Scientist: A glutamate next to the target's C-terminus meets both chains of this antibody Fv. The target is a bacterial GIY-YIG domain-containing protein, possibly just one domain of it.

Its sequence is: MFFTYILKSVKDNKLYIGYTSDLRKRLKEHNSGLVKSTRPRKPLILVYYEAYASKQDAVKREHNLKLQAKALSQLKNRIKSSLEA

The starting binder is: VH: QVQLVQSGAEVKKPGASVKVSCKASGYTIKYFQIHWVRQAPGQGLEWMGYIPIGLGHTKYNEKFKGKATMTSDTSASTAYMELSSLRSDDTAVYYCARPGLLLPAFFYWGQGTTVTVSS VL: DIVMTQSPSTLSASVGDRVTITCKASQSIGEYLAWYQQKPGKAPKLLISDASLLASGVPSRFSGSGSGTEFTLTISSLQPDDFATYFCQQNYGTTYTFGQGTKLEIK

Predicted starting complex, target first:
Amino acid sequence: MFFTYILKSVKDNKLYIGYTSDLRKRLKEHNSGLVKSTRPRKPLILVYYEAYASKQDAVKREHNLKLQAKALSQLKNRIKSSLEA
Amino acid sequence: QVQLVQSGAEVKKPGASVKVSCKASGYTIKYFQIHWVRQAPGQGLEWMGYIPIGLGHTKYNEKFKGKATMTSDTSASTAYMELSSLRSDDTAVYYCARPGLLLPAFFYWGQGTTVTVSS
Amino acid sequence: DIVMTQSPSTLSASVGDRVTITCKASQSIGEYLAWYQQKPGKAPKLLISDASLLASGVPSRFSGSGSGTEFTLTISSLQPDDFATYFCQQNYGTTYTFGQGTKLEIK
């Protein structure tokens, strides 16, 4: 399974969107400072993910959530209660 | 449901200190921040800073450094704010507030604690 | 600090009116803007997060728009319950700031 995921930075309260084949390993890498883009933003918590059988679908979803305001906005409306938790 | 319950109103003399508490309950998330917001009588809202419950860092609005000291007890899910060397212009309602999980806006507010400083 | 300026400071309107409140940021804040309603003696209540996302339980007559430096809160058909003070808040930077408030009075 391949995952498109969203982290929240506890430091800046902003999102990070990524993809991985191993969520547990990738979250450890982020919080160990091994990912340059999130290193100054530690600690990070996993707040949402989607699972795909295809790597291509997970990567495409990550791209759309990062670069298309409509895709991210539609997701936020769909999971509003989870975001407000 | 998520709830923030603050300690009761305080009346203090100039030069004294006061410690306001904010107890969070009903949440399902492991890490969150408690923000403090001041409102003087007849005035607008003023952000004072935040302290984490769990992981994270404390941040102060520079205006309140030296006046306010924020602490927390993670095991009790309680944030504290102490105001020192009180003056009459510290008279205000002090709110605690909490962001949502992914949204930085303040979804949850305490009822407010009125601090009155009078001679 | 990022300065948030609201206009107007006071707004008088009648039930059923469409009202608009504007908030301007001293620098670009993307969509990191919230709107709050506050009634006398009560804590503020969140209306809008992320400039345009309606908070759960808030009536659909409230809407938000804007990005960058200019933002609006719109009430499409004013109700008696909407008589309150409204604040915008930026949550973009490492510090947060509120606008000075807009008092909405029923004519």
């Amino acid at each position: 399974m391949f995952f498109t995921y969203i982290l929240k930075s506890v430091k800046d309260n902003k999102l990070y969107i990524g993809y991985t084949s191993d969520l547990r390993k990738r979250l450890k890498e982020h919080n160990s400072g091994l990912v340059k883009s999130t290193r100054p933003r530690k600690p990070l918590i996993l707040v949402y993910y989607e699972a795909y059988a295809s790597k291509q679908d997970a990567v495409k979803r990550e791209h759309n959530l990062k670069l298309q305001a409509k895709a991210l906005s539609q997701l936020k409306n769909r999971i509003k209660s989870s975001l407000e938790a | 449901q998520v709830q923030l319950v603050q300690s009761g109103a305080e009346v203090k003399k100039p030069g004294a200190s006061v410690k306001v508490s904010c107890k969070a309950s009903g949440y399902t998330i492991k890490y969150f921040q408690i923000h403090w917001v001041r409102q003087a009588p007849g005035q607008g809202l003023e952000w004072m800073g935040y302290i984490p419950i769990g992981l994270g860092h404390t941040k102060y609005n520079e205006k309140f450094k030296g006046k306010a000291t924020m602490t927390s007890d993670t095991s009790a899910s309680t944030a504290y704010m102490e105001l020192s060397s009180l003056r009459s212009d510290d008279t205000a309602v002090y709110y605690c507030a909490r962001p949502g999980l992914l949204l930085p806006a303040f979804f949850y507010w305490g009822q407010g604690t009125t601090v009155t400083v009078s001679s | 600090d990022i300065v948030m300026t609201q206009s107007p400071s006071t707004l008088s309107a009648s039930v059923g009116d469409r009202v608009t409140i504007t908030c301007k940021a001293s620098q670009s804040i993307g969509e990191y803007l919230a709107w709050y309603q506050q009634k006398p003696g009560k804590a503020p209540k969140l209306l809008i997060s992320d400039a345009s996302l309606l908070a759960s339980g808030v009536p659909s007559r409230f809407s938000g728009s804007g990005s960058g430096t200019e933002f609006t809160l719109t009430i499409s058909s004013l109700q008696p319950d909407d008589f309150a003070t409204y604040f915008c808040q930026q949550n973009y930077g490492t510090t947060y700031t509120f606008g000075q408030g807009t008092k909405l009075e029923i004519k």

Colleague: Every structure and binding effect we discuss is inferred by computation, not observed. Binder residues carry VH or VL and are numbered sequentially along each chain; the others are the target's.

Scientist: VL A55 in CDR-L2 grazes that glutamate, E84. In what direction, if any, would VL A55E move binding?

Colleague: Sharply downward, by prediction. The mutant has no reliably modelled pose, perhaps because the neighbouring carboxylates repel. The starting design remains the incumbent, the best so far, on which each replacement is made.

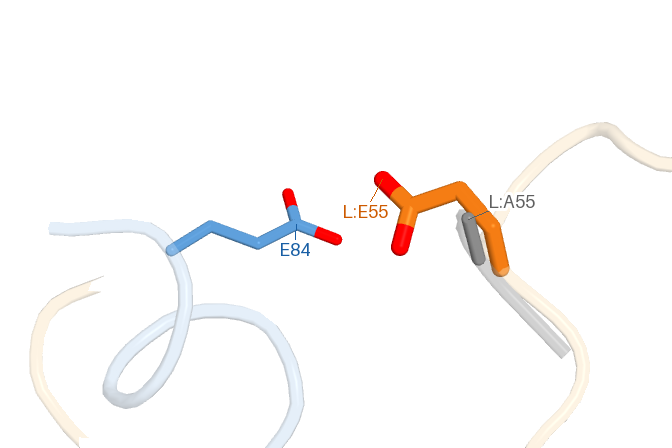
VL A55E beside E84, with the old side chain gray, the new one orange and target residues blue. The close-ups each come from a single predicted structure, whose polar contacts are dashed; only those that persist from model to model count as bonds in the text.

Scientist: VH Q33 in CDR-H1 hydrogen-bonds to N13 and the V10 backbone. Is VH Q33L expected to keep, gain or lose binding?

Colleague: Likely to lose binding. Its placement is uncertain, but leucine's side chain cannot make those bonds, which may explain the loss.

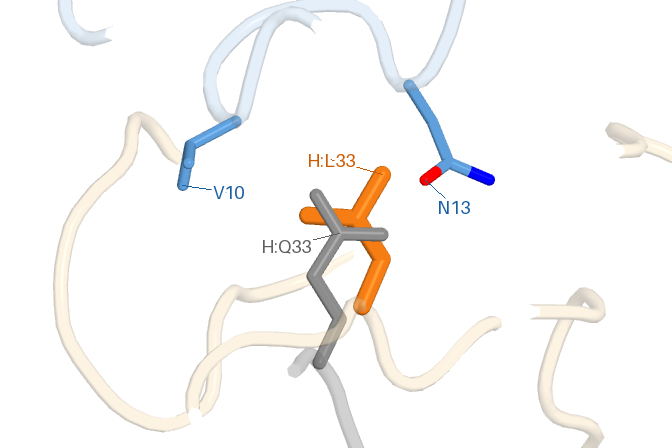
VH Q33L with target V10 and N13.

Scientist: VH Y50 in CDR-H2 just brushes K11. Does VH Y50F improve affinity?

Colleague: No, predicted affinity is steady. Phenylalanine makes no lasting target contact, and the hydroxyl seems to contribute little.

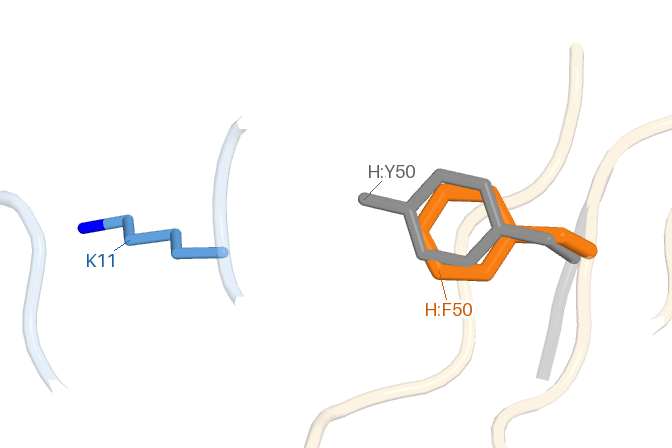
VH Y50F with target K11.

Scientist: VH G100 in CDR-H3 hydrogen-bonds through its backbone to K8. How does VH G100R affect the favourability of binding?

Colleague: It falls steeply in the predictions, and no dependable pose emerges. The loop may need glycine's small size or flexibility.

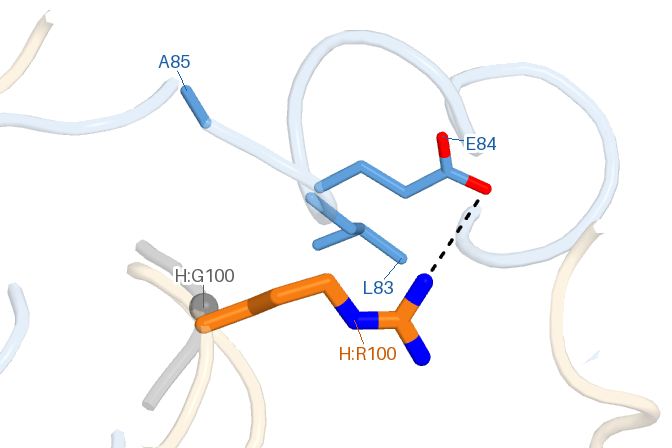
VH G100R with target L83, E84 and A85.

Scientist: VH Y108 in CDR-H3 hydrogen-bonds to the E84 backbone. Which way would VH Y108T move binding?

Colleague: Modelled binding stays put. Threonine loses that contact, and the binder also loses some with K8 and A85. New packing of VH L103 against K76 and VL T94 against D12 may compensate.

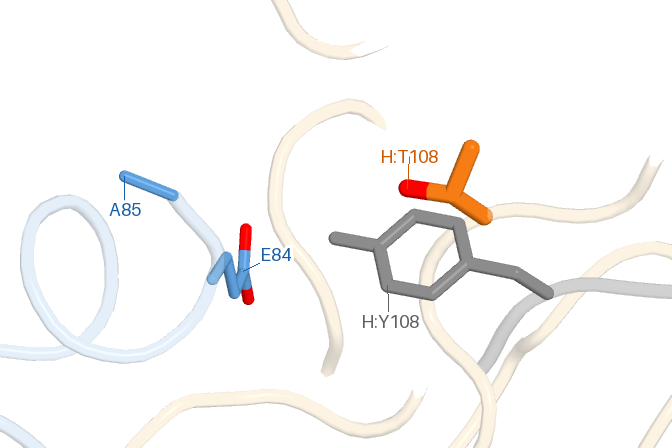
VH Y108T with target E84 and A85.

Scientist: VH R98, also in CDR-H3, hydrogen-bonds to the A85 backbone. Should VH R98Y keep, gain or lose binding?

Colleague: It is expected to keep it. Tyrosine bonds to the same backbone, suggesting that arginine's charge is dispensable. Elsewhere, VH Y50 gains a bond to the K11 backbone, while VH I29 leaves A85.

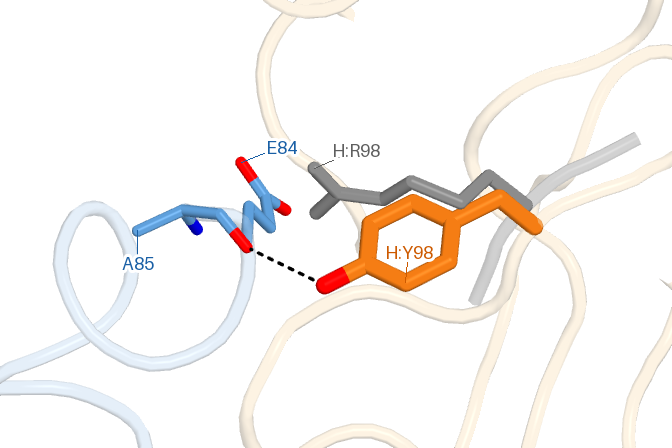
VH R98Y with target E84 and A85.

Scientist: Back at VL A55, which scarcely reaches E84, does VL A55L improve affinity?

Colleague: Yes, predicted affinity improves greatly. Leucine rests against E84, and VH L103 now does too. A larger, uncharged side chain probably fills space along the glutamate's methylene groups without repelling its tip. This mutant becomes the incumbent.

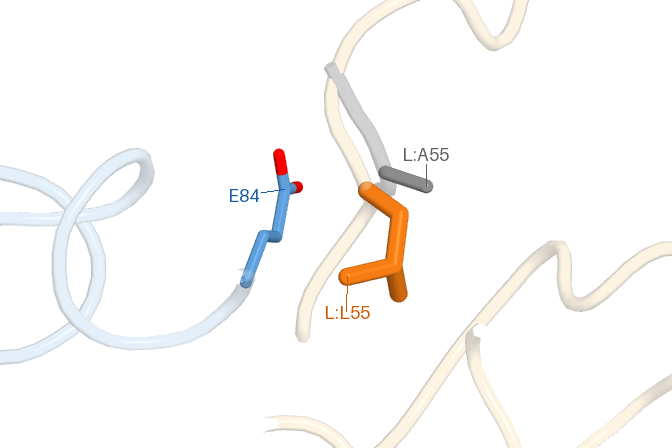
VL A55L with target E84.

Scientist: VH L102 in CDR-H3 lies against V47, S82 and L83, with a backbone-to-backbone hydrogen bond to L83. What does VH L102F do to the favourability of binding?

Colleague: It goes down, as computed. Phenylalanine keeps the bond and touches I6, L15, V47, Y48, I79 and L83. Despite that wider reach, the ring may crowd this hydrophobic pocket.

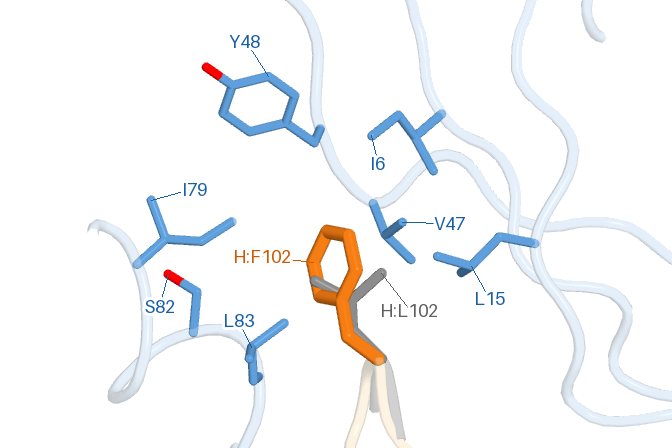
VH L102F with target I6, L15, V47, Y48, I79, S82 and L83.

Scientist: From the same leucine and contacts, where would VH L102V take binding?

Colleague: Far downward, by prediction. Valine touches L15, V47 and L83 and retains the backbone bond, so contacts hardly explain the drop. Branching at the beta carbon might suit the loop poorly.

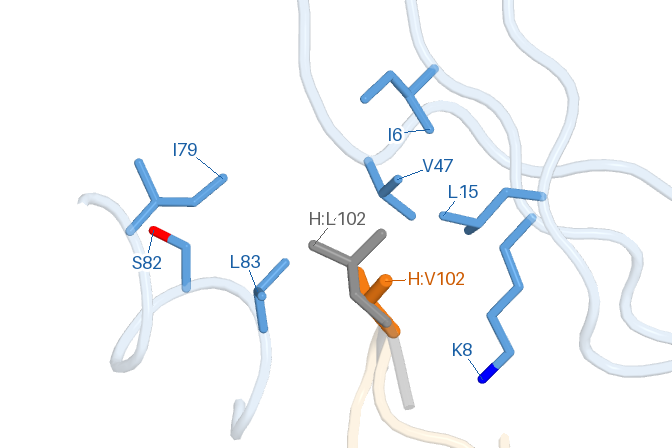
VH L102V among target residues including L15, V47 and L83.

Scientist: VH L102I swaps that leucine beside V47, S82 and L83 for its isomer. Is binding kept, gained or lost?

Colleague: A large loss is expected. Isoleucine touches those residues and L15, but the bond to L83 disappears, as do the contacts of VH L103 and VL S56 with E84. Beta branching is again a plausible cause.

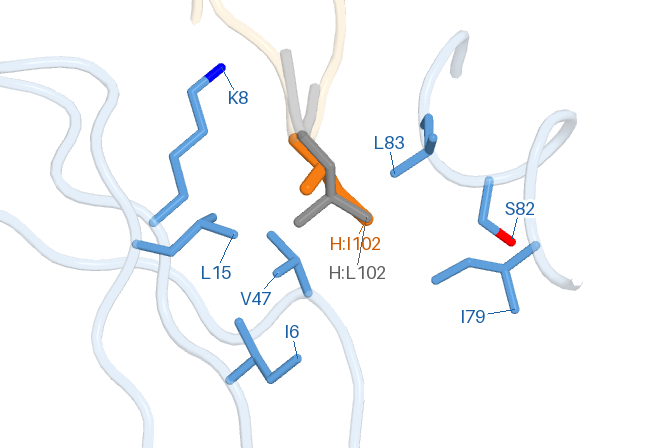
VH L102I among target residues including L15, V47, S82 and L83.

Scientist: Next door, VH L101 packs against V47 and A85, and its backbone bonds to K8, L83 and A85. Does VH L101F improve affinity?

Colleague: No, computed affinity is steady. Phenylalanine keeps those contacts and adds packing against K8 and I45, while VH G100 loses its K8 bond. The backbone may matter more here than side-chain size.

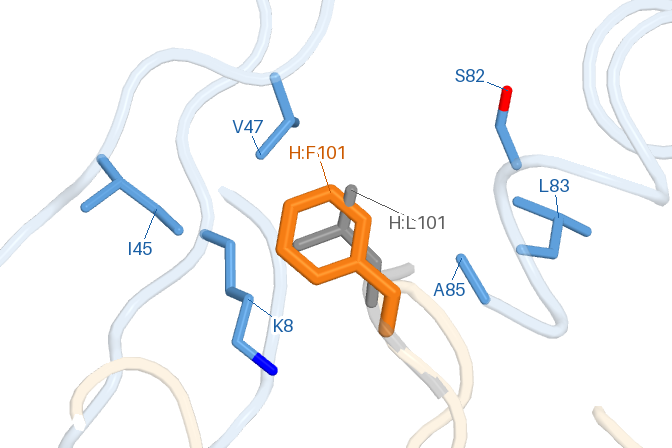
VH L101F with target K8, I45, V47, S82, L83 and A85.

Scientist: VL Y32 in CDR-L1 leans on K14. How is the favourability of binding affected by VL Y32E?

Colleague: It goes up in the predictions. Glutamate forms a salt bridge with K14, and the VH Y31 backbone bonds to K8. These gains apparently outweigh bonds lost from VH Q33 to N13 and from VH G100 and VH L101 to K8. The replacement joins VL A55L in the incumbent.

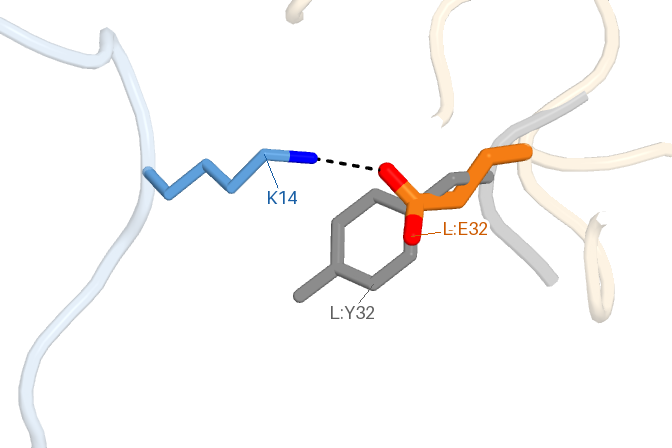
VL Y32E with target K14.

Scientist: VH L103 in CDR-H3 touches L83 and E84, and its backbone bonds to N13. In what direction would VH L103M move binding?

Colleague: In neither, as modelled. Methionine preserves those contacts, probably because it is similarly sized and nonpolar.

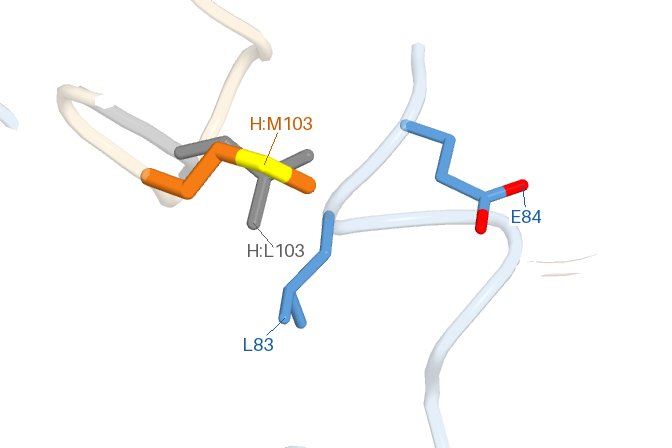
VH L103M with target L83 and E84.

Scientist: VH F107 in the same loop sits against E84. Is VH F107Y expected to keep, gain or lose binding?

Colleague: Likely to keep it. Tyrosine retains the packing and adds a hydrogen bond to E84, which may only repay the cost of displacing water.

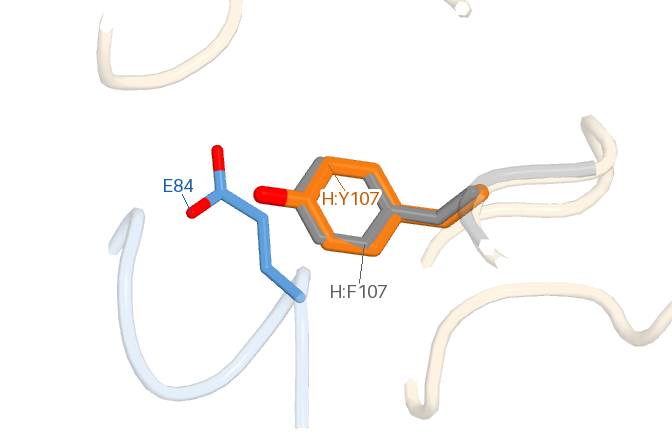
VH F107Y with target E84.

Scientist: VH L102 now touches L15, V47, S82 and L83, still bonding to the L83 backbone. Does VH L102A improve affinity?

Colleague: Yes, predicted affinity improves. Alanine keeps only the bond and packing with L83. A small, unbranched side chain may let the backbone settle without strain, which would also fit the phenylalanine, valine and isoleucine mutants, although those lack VL Y32E. The incumbent takes this replacement too.

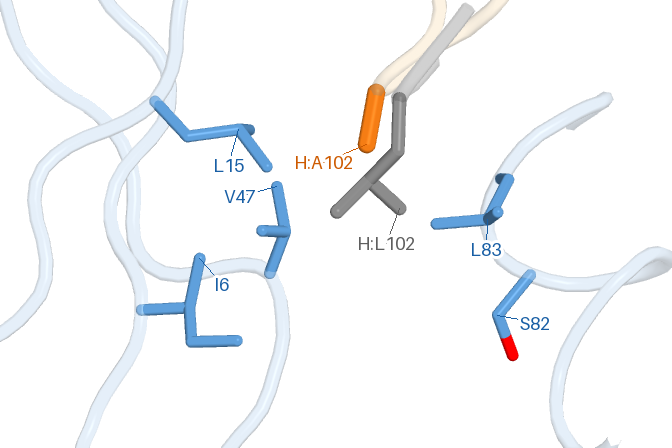
VH L102A with target I6, L15, V47, S82 and L83.

Scientist: VH Y50 still only skims K11. Does VH Y50R change how favourable binding is?

Colleague: Computed binding is essentially unaffected, so the incumbent stands. Arginine also just skims K11, suggesting a peripheral position.

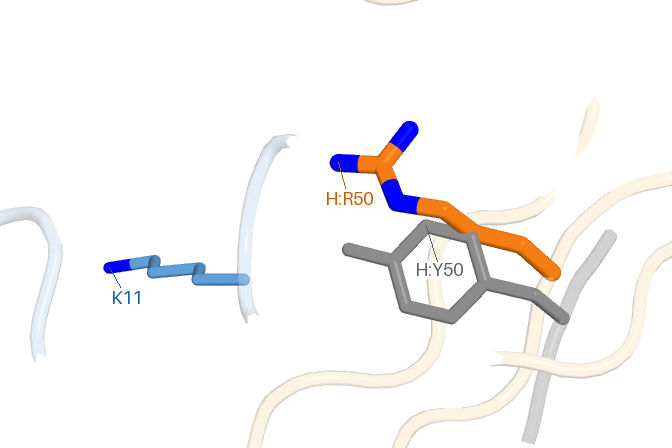
VH Y50R with target K11.

Scientist: Which design ranks highest overall?

Colleague: The mutant combining VL A55L, VL Y32E and VH L102A. It is predicted to bind far better than the start, with a confidently modelled interface.

Its sequence is: VH: QVQLVQSGAEVKKPGASVKVSCKASGYTIKYFQIHWVRQAPGQGLEWMGYIPIGLGHTKYNEKFKGKATMTSDTSASTAYMELSSLRSDDTAVYYCARPGLALPAFFYWGQGTTVTVSS VL: DIVMTQSPSTLSASVGDRVTITCKASQSIGEELAWYQQKPGKAPKLLISDASLLLSGVPSRFSGSGSGTEFTLTISSLQPDDFATYFCQQNYGTTYTFGQGTKLEIK

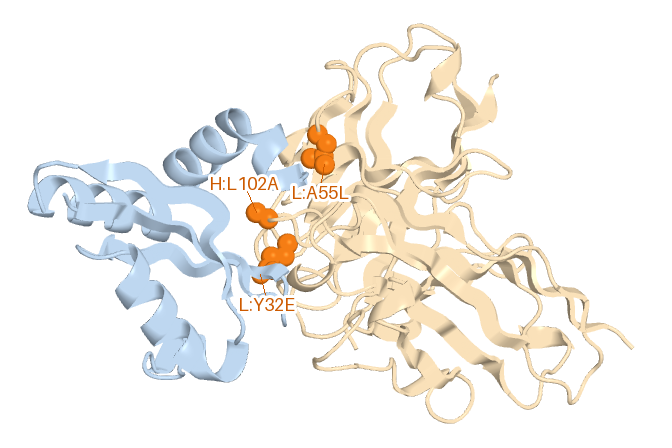
The whole final complex, with the target pale blue, the binder pale orange and side chains that differ from the start as orange spheres.

Scientist: What does this target want from a binder?

Colleague: The predictions favour a close fit around its C-terminal end. The backbones of VH 101 and VH 102 pair with that stretch, while VL L55, VH L103 and VH F107 surround E84 with nonpolar surface. They also favour acidic side chains facing lysines, as VL E32 faces K14. VL D50 pairs similarly with K76, though no mutant tests it.

Alanine is preferred at VH 102, with glycine retained at VH 100 and hydrogen-bonding glutamine at VH 33. VH positions 50, 98, 101, 103, 107 and 108 tolerate the replacements tried, without clear gain. The predictions argue against negative charge at VL 55, arginine at VH 100, leucine at VH 33, and a bulky ring or beta branching at VH 102, even where these add contacts.